# Reading a nanobody interface, swap by swap

The target is PTS lactose transporter subunit IIB from Youngiibacter.

Target sequence: MIRIVLLCGGGMSTSILMKRMQAEADKRGLEAEISAFGEGHLPKVIPYADVILLGPQIRFSFRRISEECTKCGIPSAMIPHSDYGLMDGKKVLALAERLMEEGKST

Starting nanobody, numbered sequentially along the chain: QVQLQESGGGLVQAGGSLRLSCAASGNIGSNYVMGWYRQAPGKEREFVAGIYGSSTRYADSVKGRFTISRDNAKNTVYLQMNSLKPEDTAVYYCAAFHLFTALDYWGQGTQVTVSS

A model of the two together, with the target as the first chain:
């Protein structure tokens, strides 16, 4: 079970993106738990998530959030604006997997 | 509603051990992530340890020295702190975070002071 958390400012685009990510994971037989929270909930996300992806709406918080994640060994990255805007579940899921793979190799 | 009460803080010499307890007054079942945070004077509150189900996570600064555990029968979360260092001096806060809602609960904090 891979716990993938999206931190965002909220909205319908995140819900659609999550559904598309879950559909891609199900299609591939990947056990994934995909959740979304606002950035104010970072304290609950840290003890829960295996990987944290940030939506473009909170880009100004990225450095702060990334530093907190690094202190706890949690991989994190911004979702590319185009992938979020197109709600590209396949590409965003692939980003999460790449981050987890890179974290394990270091 | 959930209320959290920390206990077990105090003064200890470097190299010593303390065990913190966090007693919850409400149901903190499977939908809650439990955690310990700390805040030293003049610093921001920082993550120490967390537990969700059987999964645990530790900040790098405490890994190998601190152990979080949970007693569901007593509705209590523990933080065993070994090999304490002066830099561990802080107020330690227990927190309970509901996974599927915005409900977050924090304790009042317990002071831990590690003398050299």
């Amino acid at each position: 079970m891979i716990r993938i958390v999206l931190l965002c400012g909220g909205g319908m685009s995140t819900s659609i993106l999550m559904k598309r990510m879950q559909a891609e994971a199900d299609k591939r037989g990947l056990e994934a738990e995909i959740s979304a929270f606002g950035e104010g909930h970072l304290p609950k996300v840290i003890p829960y998530a295996d990987v944290i992806l940030l939506g473009p709406q909170i880009r100004f918080s990225f450095r702060r959030i990334s530093e907190e994640c690094t202190k706890c060994g949690i991989p994190s990255a911004m979702i590319p604006h185009s992938d979020y805007g197109l709600m590209d579940g396949k590409k965003v899921l692939a980003l999460a997997e790449r981050l987890m793979e890179e974290g394990k190799s270091t | 509603q959930v209320q959290l009460q920390e206990s077990g803080g105090g003064l200890v010499q470097a190299g010593g051990s303390l065990r913190l307890s966090c007693a919850a007054s409400g149901n903190i079942g499977s939908n809650y992530v439990m955690g310990w945070y700390r805040q030293a004077p003049g610093k921001e509150r920082e993550f120490v340890a967390g537990i969700y189900g059987s999964s645990t996570r530790y900040a790098d600064s405490v890994k190998g020295r601190f152990t979080i555990s949970r007693d569901n029968a007593k509705n209590t979360v523990y933080l065993q702190m070994n090999s304490l260092k002066p830099e561990d001096t802080a107020v330690y806060y227990c927190a309970a975070f509901h996974l599927f809602t915005a409900l977050d609960y924090w304790g009042q904090g317990t002071q831990v002071t590690v003398s050299s």

Every structure here is computed, and every statement about binding is inferred from those models rather than measured.

## CDR2 and the start of the CDR3 contact

The first mutant is Y52E. In the starting nanobody, Y52 of CDR2 rests against the target's R3 and Y48. Predicted affinity is far lower, and the model cannot place the mutant with confidence. Glutamate could in principle pair with R3, but that apparently does not make up for losing a broad aromatic ring.

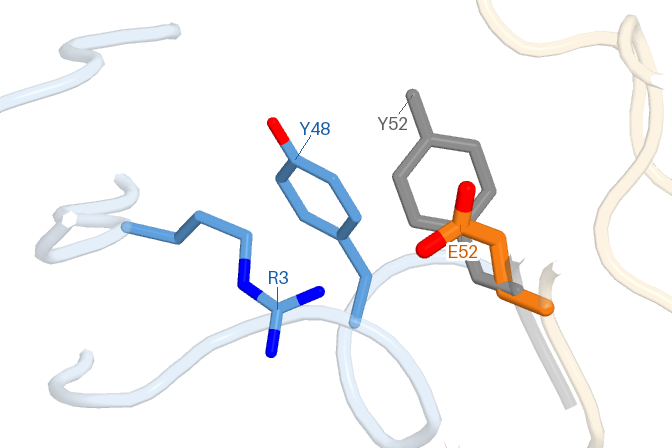
Y52E beside target R3 and Y48, with the old side chain in gray, the new one in orange and target residues in blue. Only one of the repeated predictions is pictured each time, with dashes for its possible hydrogen bonds; the text goes by what most predictions agree on, which may be fewer bonds.

Next comes R57M + A59E + A102Y. The binder's R57 hydrogen-bonds to the backbone of target I46 and A49, lies against P47 and I74, and forms a salt bridge with D50. A59 only grazes target K71 and C72, and A102 grazes H41. The trio is expected to reduce affinity sharply, and no reliable pose emerges. Methionine cannot reproduce arginine's polar contacts, which makes it a natural suspect, though none of these swaps is tested alone.

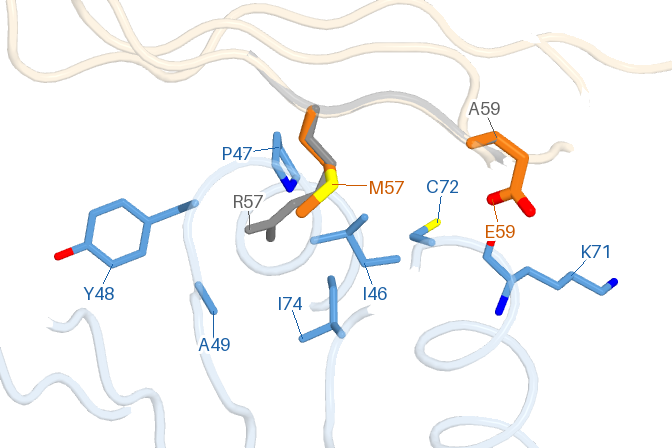
R57M and A59E, laid onto the earlier design's pose, near target residues including I46, P47, A49, K71 and C72.

A59Q changes only the alanine that skims target K71 and C72. It is expected to enhance affinity, and it becomes the best design so far. Q59 settles against C72, probably because the longer side chain spans a gap that alanine leaves open. The gain comes even though the binder's R57 loses its salt bridge to target D50, so that pairing looks dispensable.

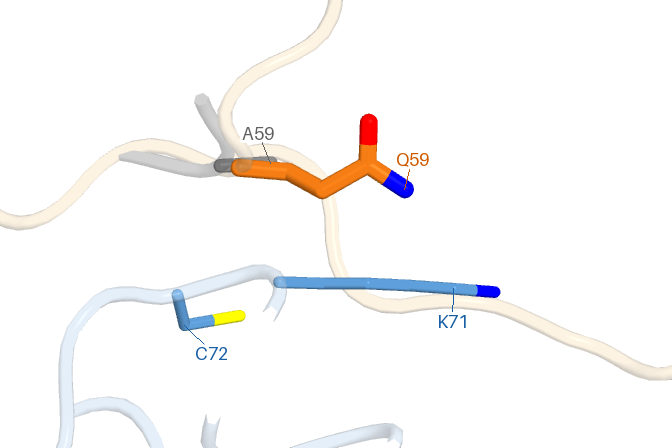
A59Q next to target K71 and C72.

In CDR3, F97M replaces a ring that covers P43 and K44 on a target helix. This swap is expected to hurt. Methionine keeps the contact with K44 but loses P43, suggesting that a flat ring covers the proline better than a flexible chain does.

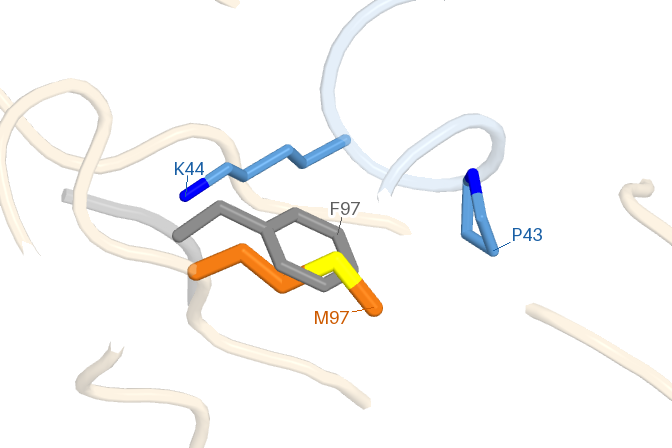
F97M with target P43 and K44.

Y52E + R57V + T101E alters the tyrosine against target R3 and Y48, the arginine bonded to target I46 and A49, and a threonine whose backbone hydrogen-bonds to target K44. By the model, this mutant is much less likely to bind, and its placement is uncertain. Y52E was very damaging by itself, so we learn little about the other two swaps.

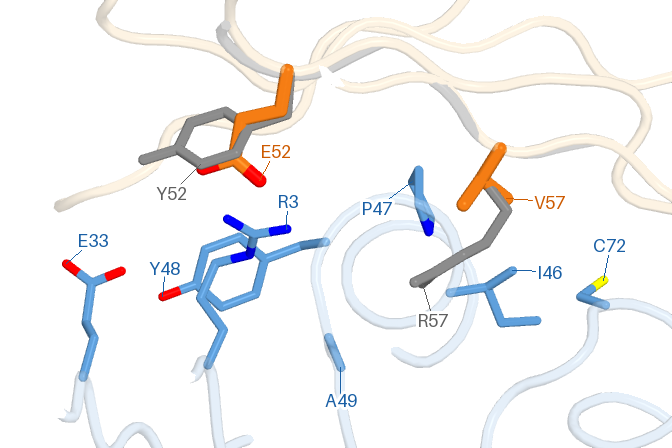
R57V and Y52E, laid onto the earlier design's pose, near target residues including R3, I46, P47, Y48 and A49.

## Around the target's K44 and P47

The binder's H98 makes a backbone hydrogen bond to target K44, and the next mutant is H98L. Predicted affinity is higher, so L98 joins Q59 in the best design so far. The leucine itself hardly reaches K44, but other binder residues gain contacts: F100 now lies on the target's strand residues S35 and F37, and D104 forms a salt bridge with K44. The benefit is probably indirect, through a change in how CDR3 sits.

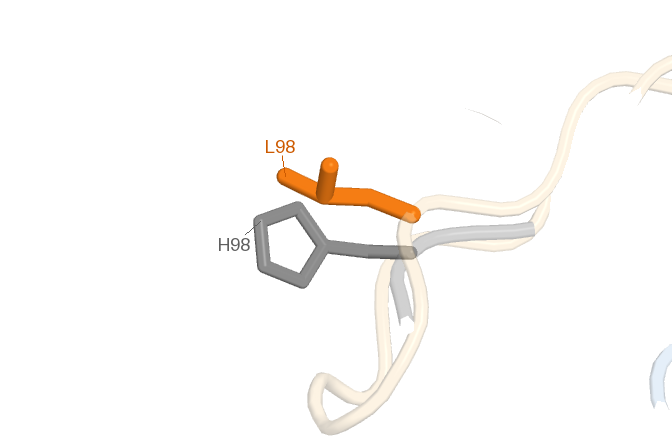
H98L, with no target residue close enough to be drawn.

V33L + G50M + F97E surrounds the target's two helical prolines. The binder's V33 presses on P47, G50 just brushes it, and F97 covers P43 and K44. The combination is predicted to be strongly deleterious, and the model finds no convincing arrangement. Larger side chains may crowd P47, and glutamate is a poor cover for P43, but these effects cannot be separated.

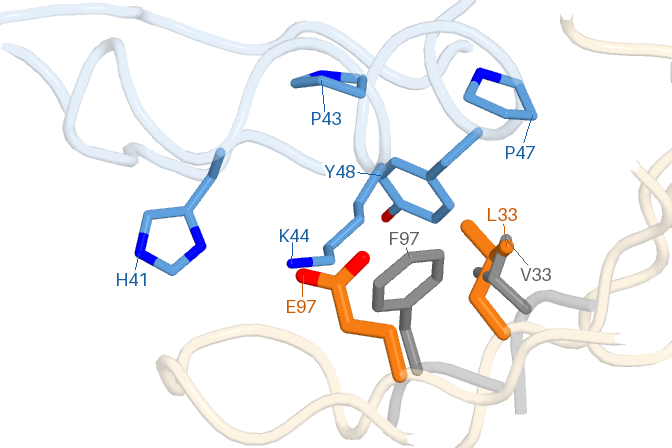
V33L and F97E near target residues including P43, K44, P47 and Y48.

D104E lengthens the binder's aspartate that pairs with target K44. The swap is predicted to be neutral and is not kept. E104 has no lasting contact with the target, so the salt bridge seems to contribute little, as can happen with charge pairs exposed to water.

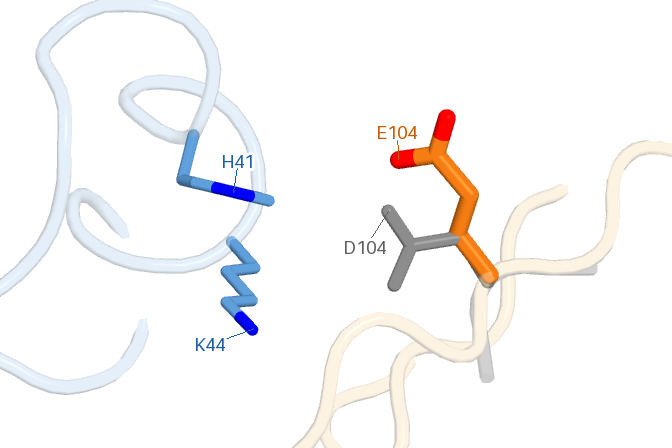
D104E near target H41 and K44.

I51T + F100Y + T101I changes an isoleucine at the fringe of target P47, the ring on target S35 and F37, and the threonine whose backbone bonds to target K44. Together they are expected to reduce affinity. T51 stays peripheral, while Y100 keeps the strand contacts and adds a hydrogen bond to target Y48. However, I101 loses the bond to K44, and the binder's D104 loses its salt bridge too. A shifted CDR3 might outweigh the new hydrogen bond, though no single swap can be blamed.

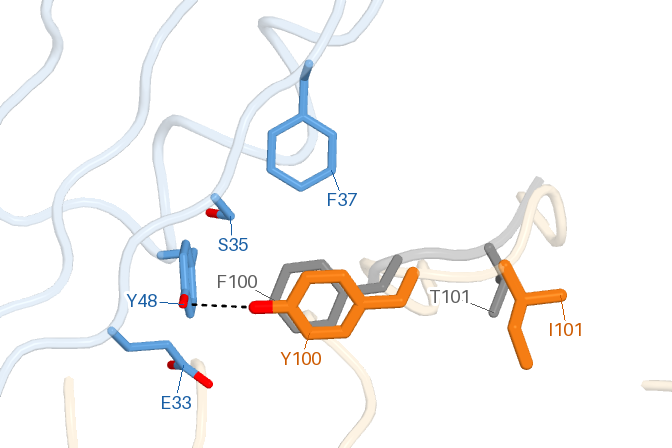
F100Y and T101I near target E33, S35, F37 and Y48.

## The target's Y48 and the neighboring strands

Y52G removes the whole side chain that lies against target R3 and Y48. Predicted affinity falls steeply. Glycine makes no steady contact there, which supports the idea that the earlier glutamate suffered from the missing ring and not just from its charge.

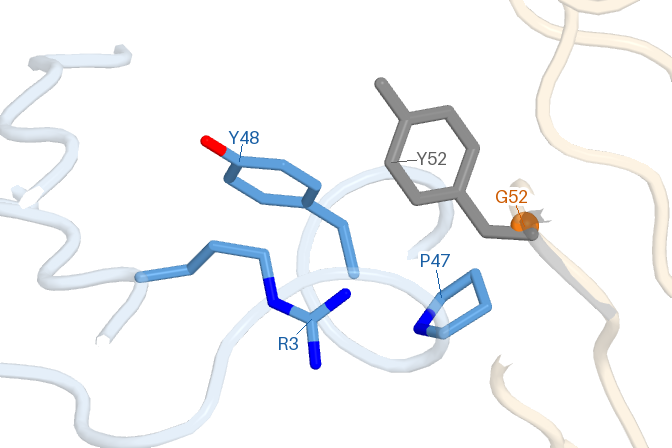
Y52G with target R3, P47 and Y48.

The binder also meets target Y48 through L99 in CDR3, and L99S makes that residue small and polar. This is expected to hurt a great deal. Serine does not hold on to the target, and the binder's F100 comes away from S35 and F37. Leucine probably supplies a hydrophobic contact of its own while helping to position its neighbor.

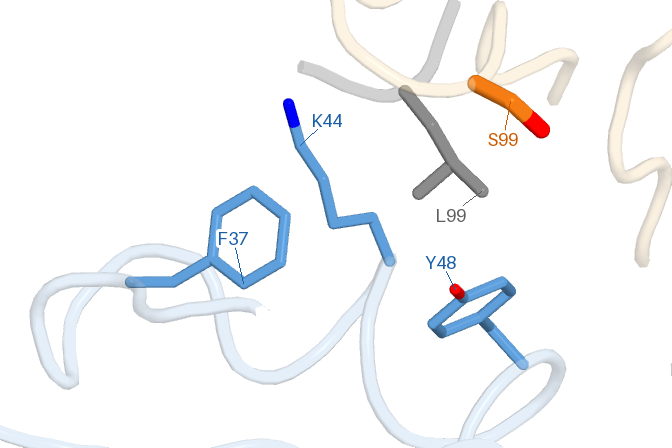
L99S near target F37, K44 and Y48.

F100E puts a charge in place of the ring that lies on target S35 and F37. The model rates this mutant less likely to bind. E100 makes no consistent contact, and a hydrogen bond gained between the binder's S55 and target R3 does not rescue it. The target's F37 presumably prefers a nonpolar partner.

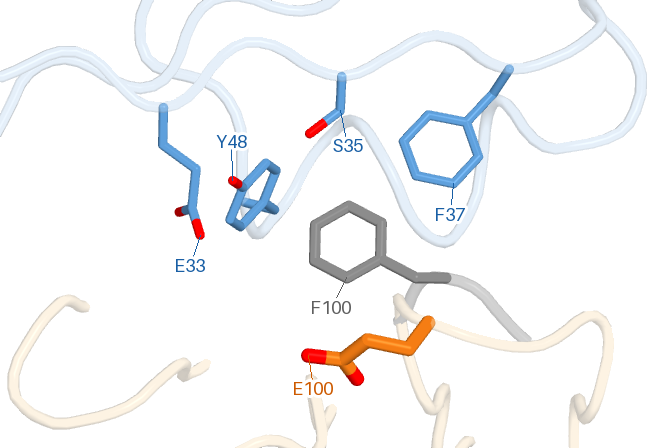
F100E near target E33, S35, F37 and Y48.

Y52W offers target R3 and Y48 a larger ring than the tyrosine they currently touch. Predicted affinity is lower, though the drop is smaller than with glutamate or glycine. Tryptophan still reaches both residues, so the contacts alone do not explain the loss. Its shape may simply fit less well.

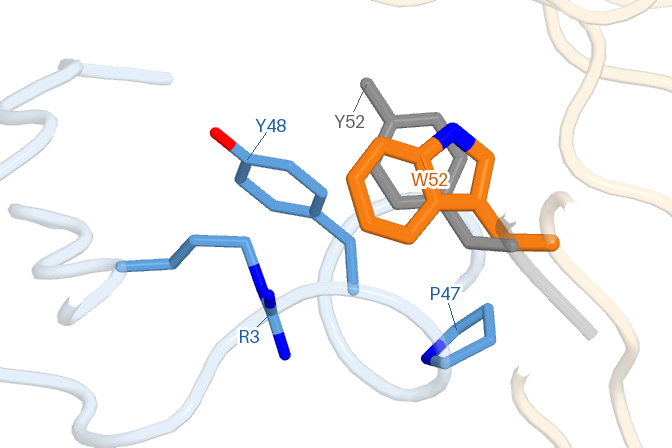
Y52W with target R3, P47 and Y48.

Y52M tries a flexible hydrophobic chain against the same two target residues. It is predicted to be deleterious, again less severely than glutamate or glycine. M52 keeps Y48 but loses R3. Elsewhere the binder's W106 gains contact with target P43, while R57 stops resting on I46, although it is not itself changed. Across these swaps, nonpolar bulk seems to preserve part of what position 52 provides, and tyrosine fits best.

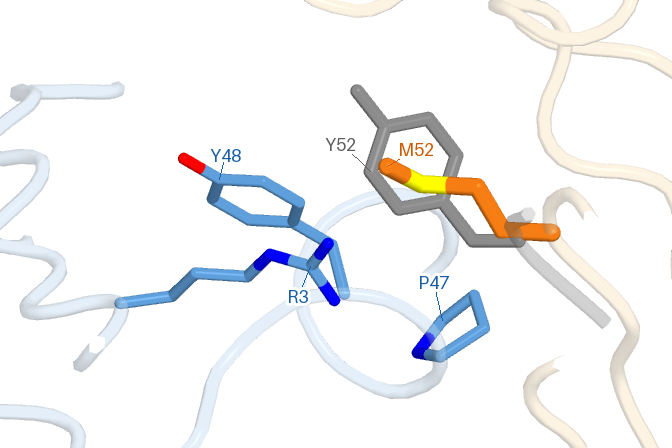
Y52M with target R3, P47 and Y48.

## Along CDR2, from the target's R3 to C72

In the best design so far, S55 makes only glancing contact with target R3. With S55R, predicted affinity is essentially unchanged, and the serine stays. The arginine gains a salt bridge with target D50 and a hydrogen bond to the backbone of Y48, and the binder's F100 also reaches Y48. But R55 sits close to the positive charge of R3, and that repulsion may cancel the gains.

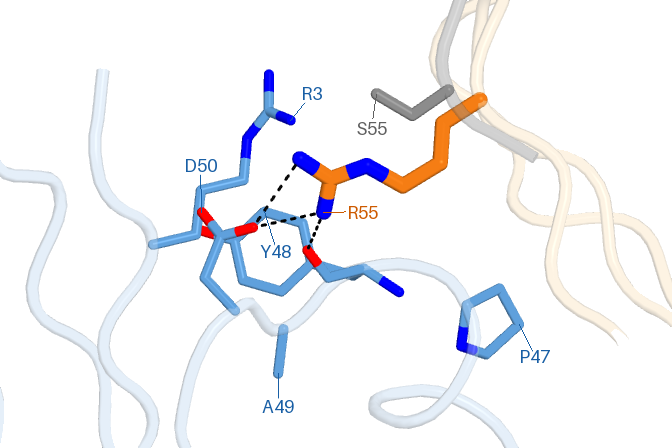
S55R near target residues including R3, Y48 and D50.

Y58E changes a binder tyrosine at the very edge of target K71 and C72. It is expected to reduce affinity. Glutamate only skims C72 and forms no salt bridge with K71. Such faint contacts do not account for the result, and the tyrosine may instead support the nanobody's own structure.

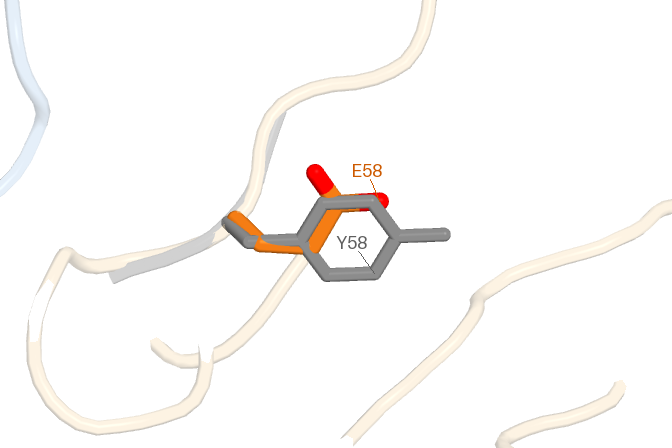
Y58E, with no target residue close enough to be drawn.

Q59A restores the original alanine in place of the glutamine, which by now leans on target K71. The reversal is expected to hurt. Alanine once more falls short of a solid contact with K71 or C72. Both directions of this swap agree, strengthening the case that glutamine's reach is useful against this helix.

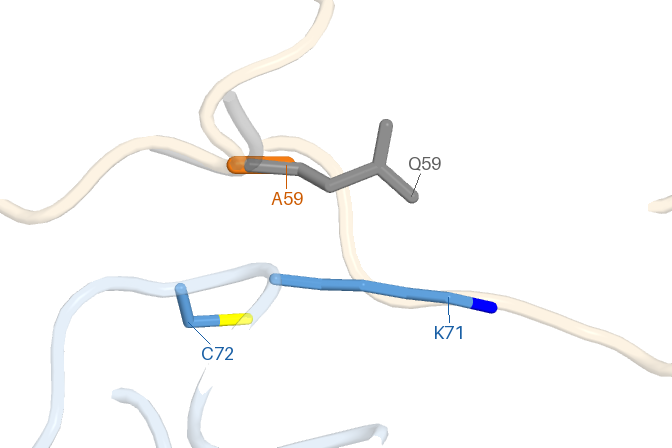
Q59A next to target K71 and C72.

## CDR3 and the loop periphery

L99G strips away the binder's leucine that rests on target Y48. By the model, the mutant is far less likely to bind. Glycine makes no stable contact and may also loosen the loop. Since serine fares similarly, the simplest explanation is the loss of leucine's hydrophobic bulk.

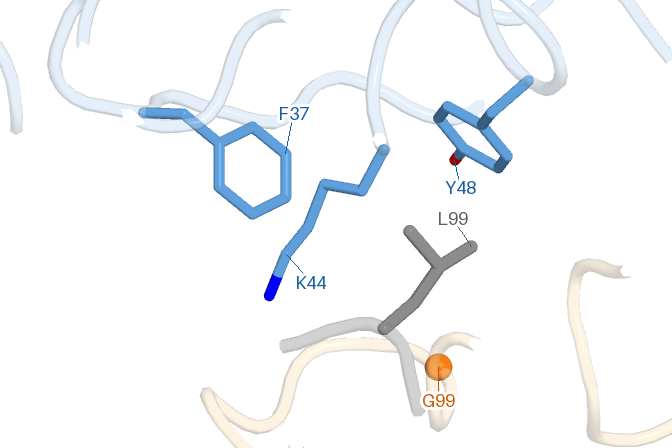
L99G near target F37, K44 and Y48.

G29D + G53R + D104E combines swaps at two glycines, in CDR1 and CDR2, that have no steady target contact, with one at the aspartate paired with target K44. The set is expected to enhance affinity, and all three swaps are kept. None of the new side chains touches the target consistently, although the binder's F100 adds a contact with Y48. D104E was neutral alone, which points toward the glycine swaps or the combination. Replacing glycines might steady the loops, but the contacts do not settle the cause.

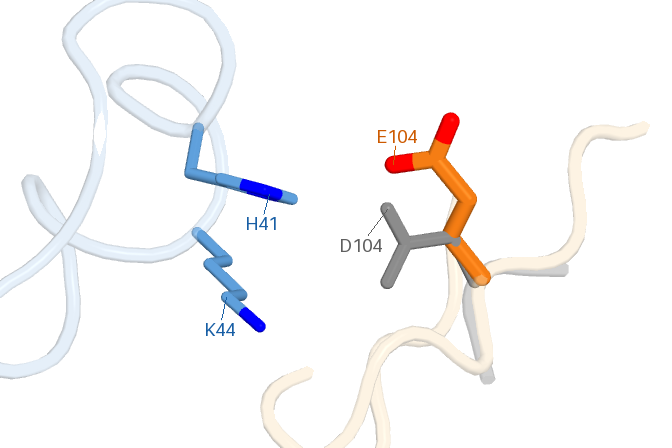
D104E near target H41 and K44.

## The whole interface

That mutant is the best design overall, carrying G29D + G53R + A59Q + H98L + D104E. Its predicted affinity is far higher than that of the starting nanobody, and its interface is modelled with confidence.

Final sequence: QVQLQESGGGLVQAGGSLRLSCAASGNIDSNYVMGWYRQAPGKEREFVAGIYRSSTRYQDSVKGRFTISRDNAKNTVYLQMNSLKPEDTAVYYCAAFLLFTALEYWGQGTQVTVSS

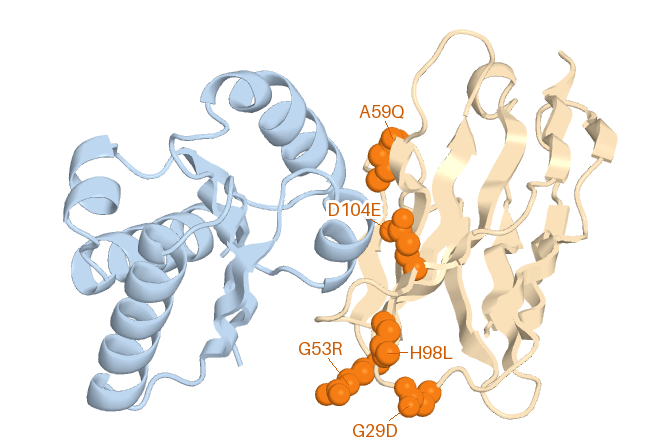
The final complex, with the target in pale blue, the binder in pale orange and side chains that differ from the start as orange spheres.

The predictions favor a binder that wraps the target's helical stretch from P43 to Y48 in well-fitted nonpolar and aromatic side chains. The clearest preferences are tyrosine at binder position 52, against R3 and Y48, and leucine at 99, also against Y48. Phenylalanine suits position 97, over P43 and K44, and position 100, over S35, F37 and Y48. Leucine at 98 seems to help arrange that loop, while glutamine at 59 extends the interface to K71 and C72.

Other binder contacts persist without being tested individually. V33 and F47 meet target P47, Y37 bonds to the backbone of P43, and R57 bonds to the backbone of I46 and A49. The backbones of D60 and T101 bond to target K71 and K44, respectively.

The predictions argue against shrinking binder positions 52 or 99, against glutamate at 52, 58 or 100, and against assuming that any hydrophobic side chain can stand in for a well-placed ring. Salt bridges to target K44 and D50 appear optional, so the models favor securing the close fit around P43, P47 and Y48 first.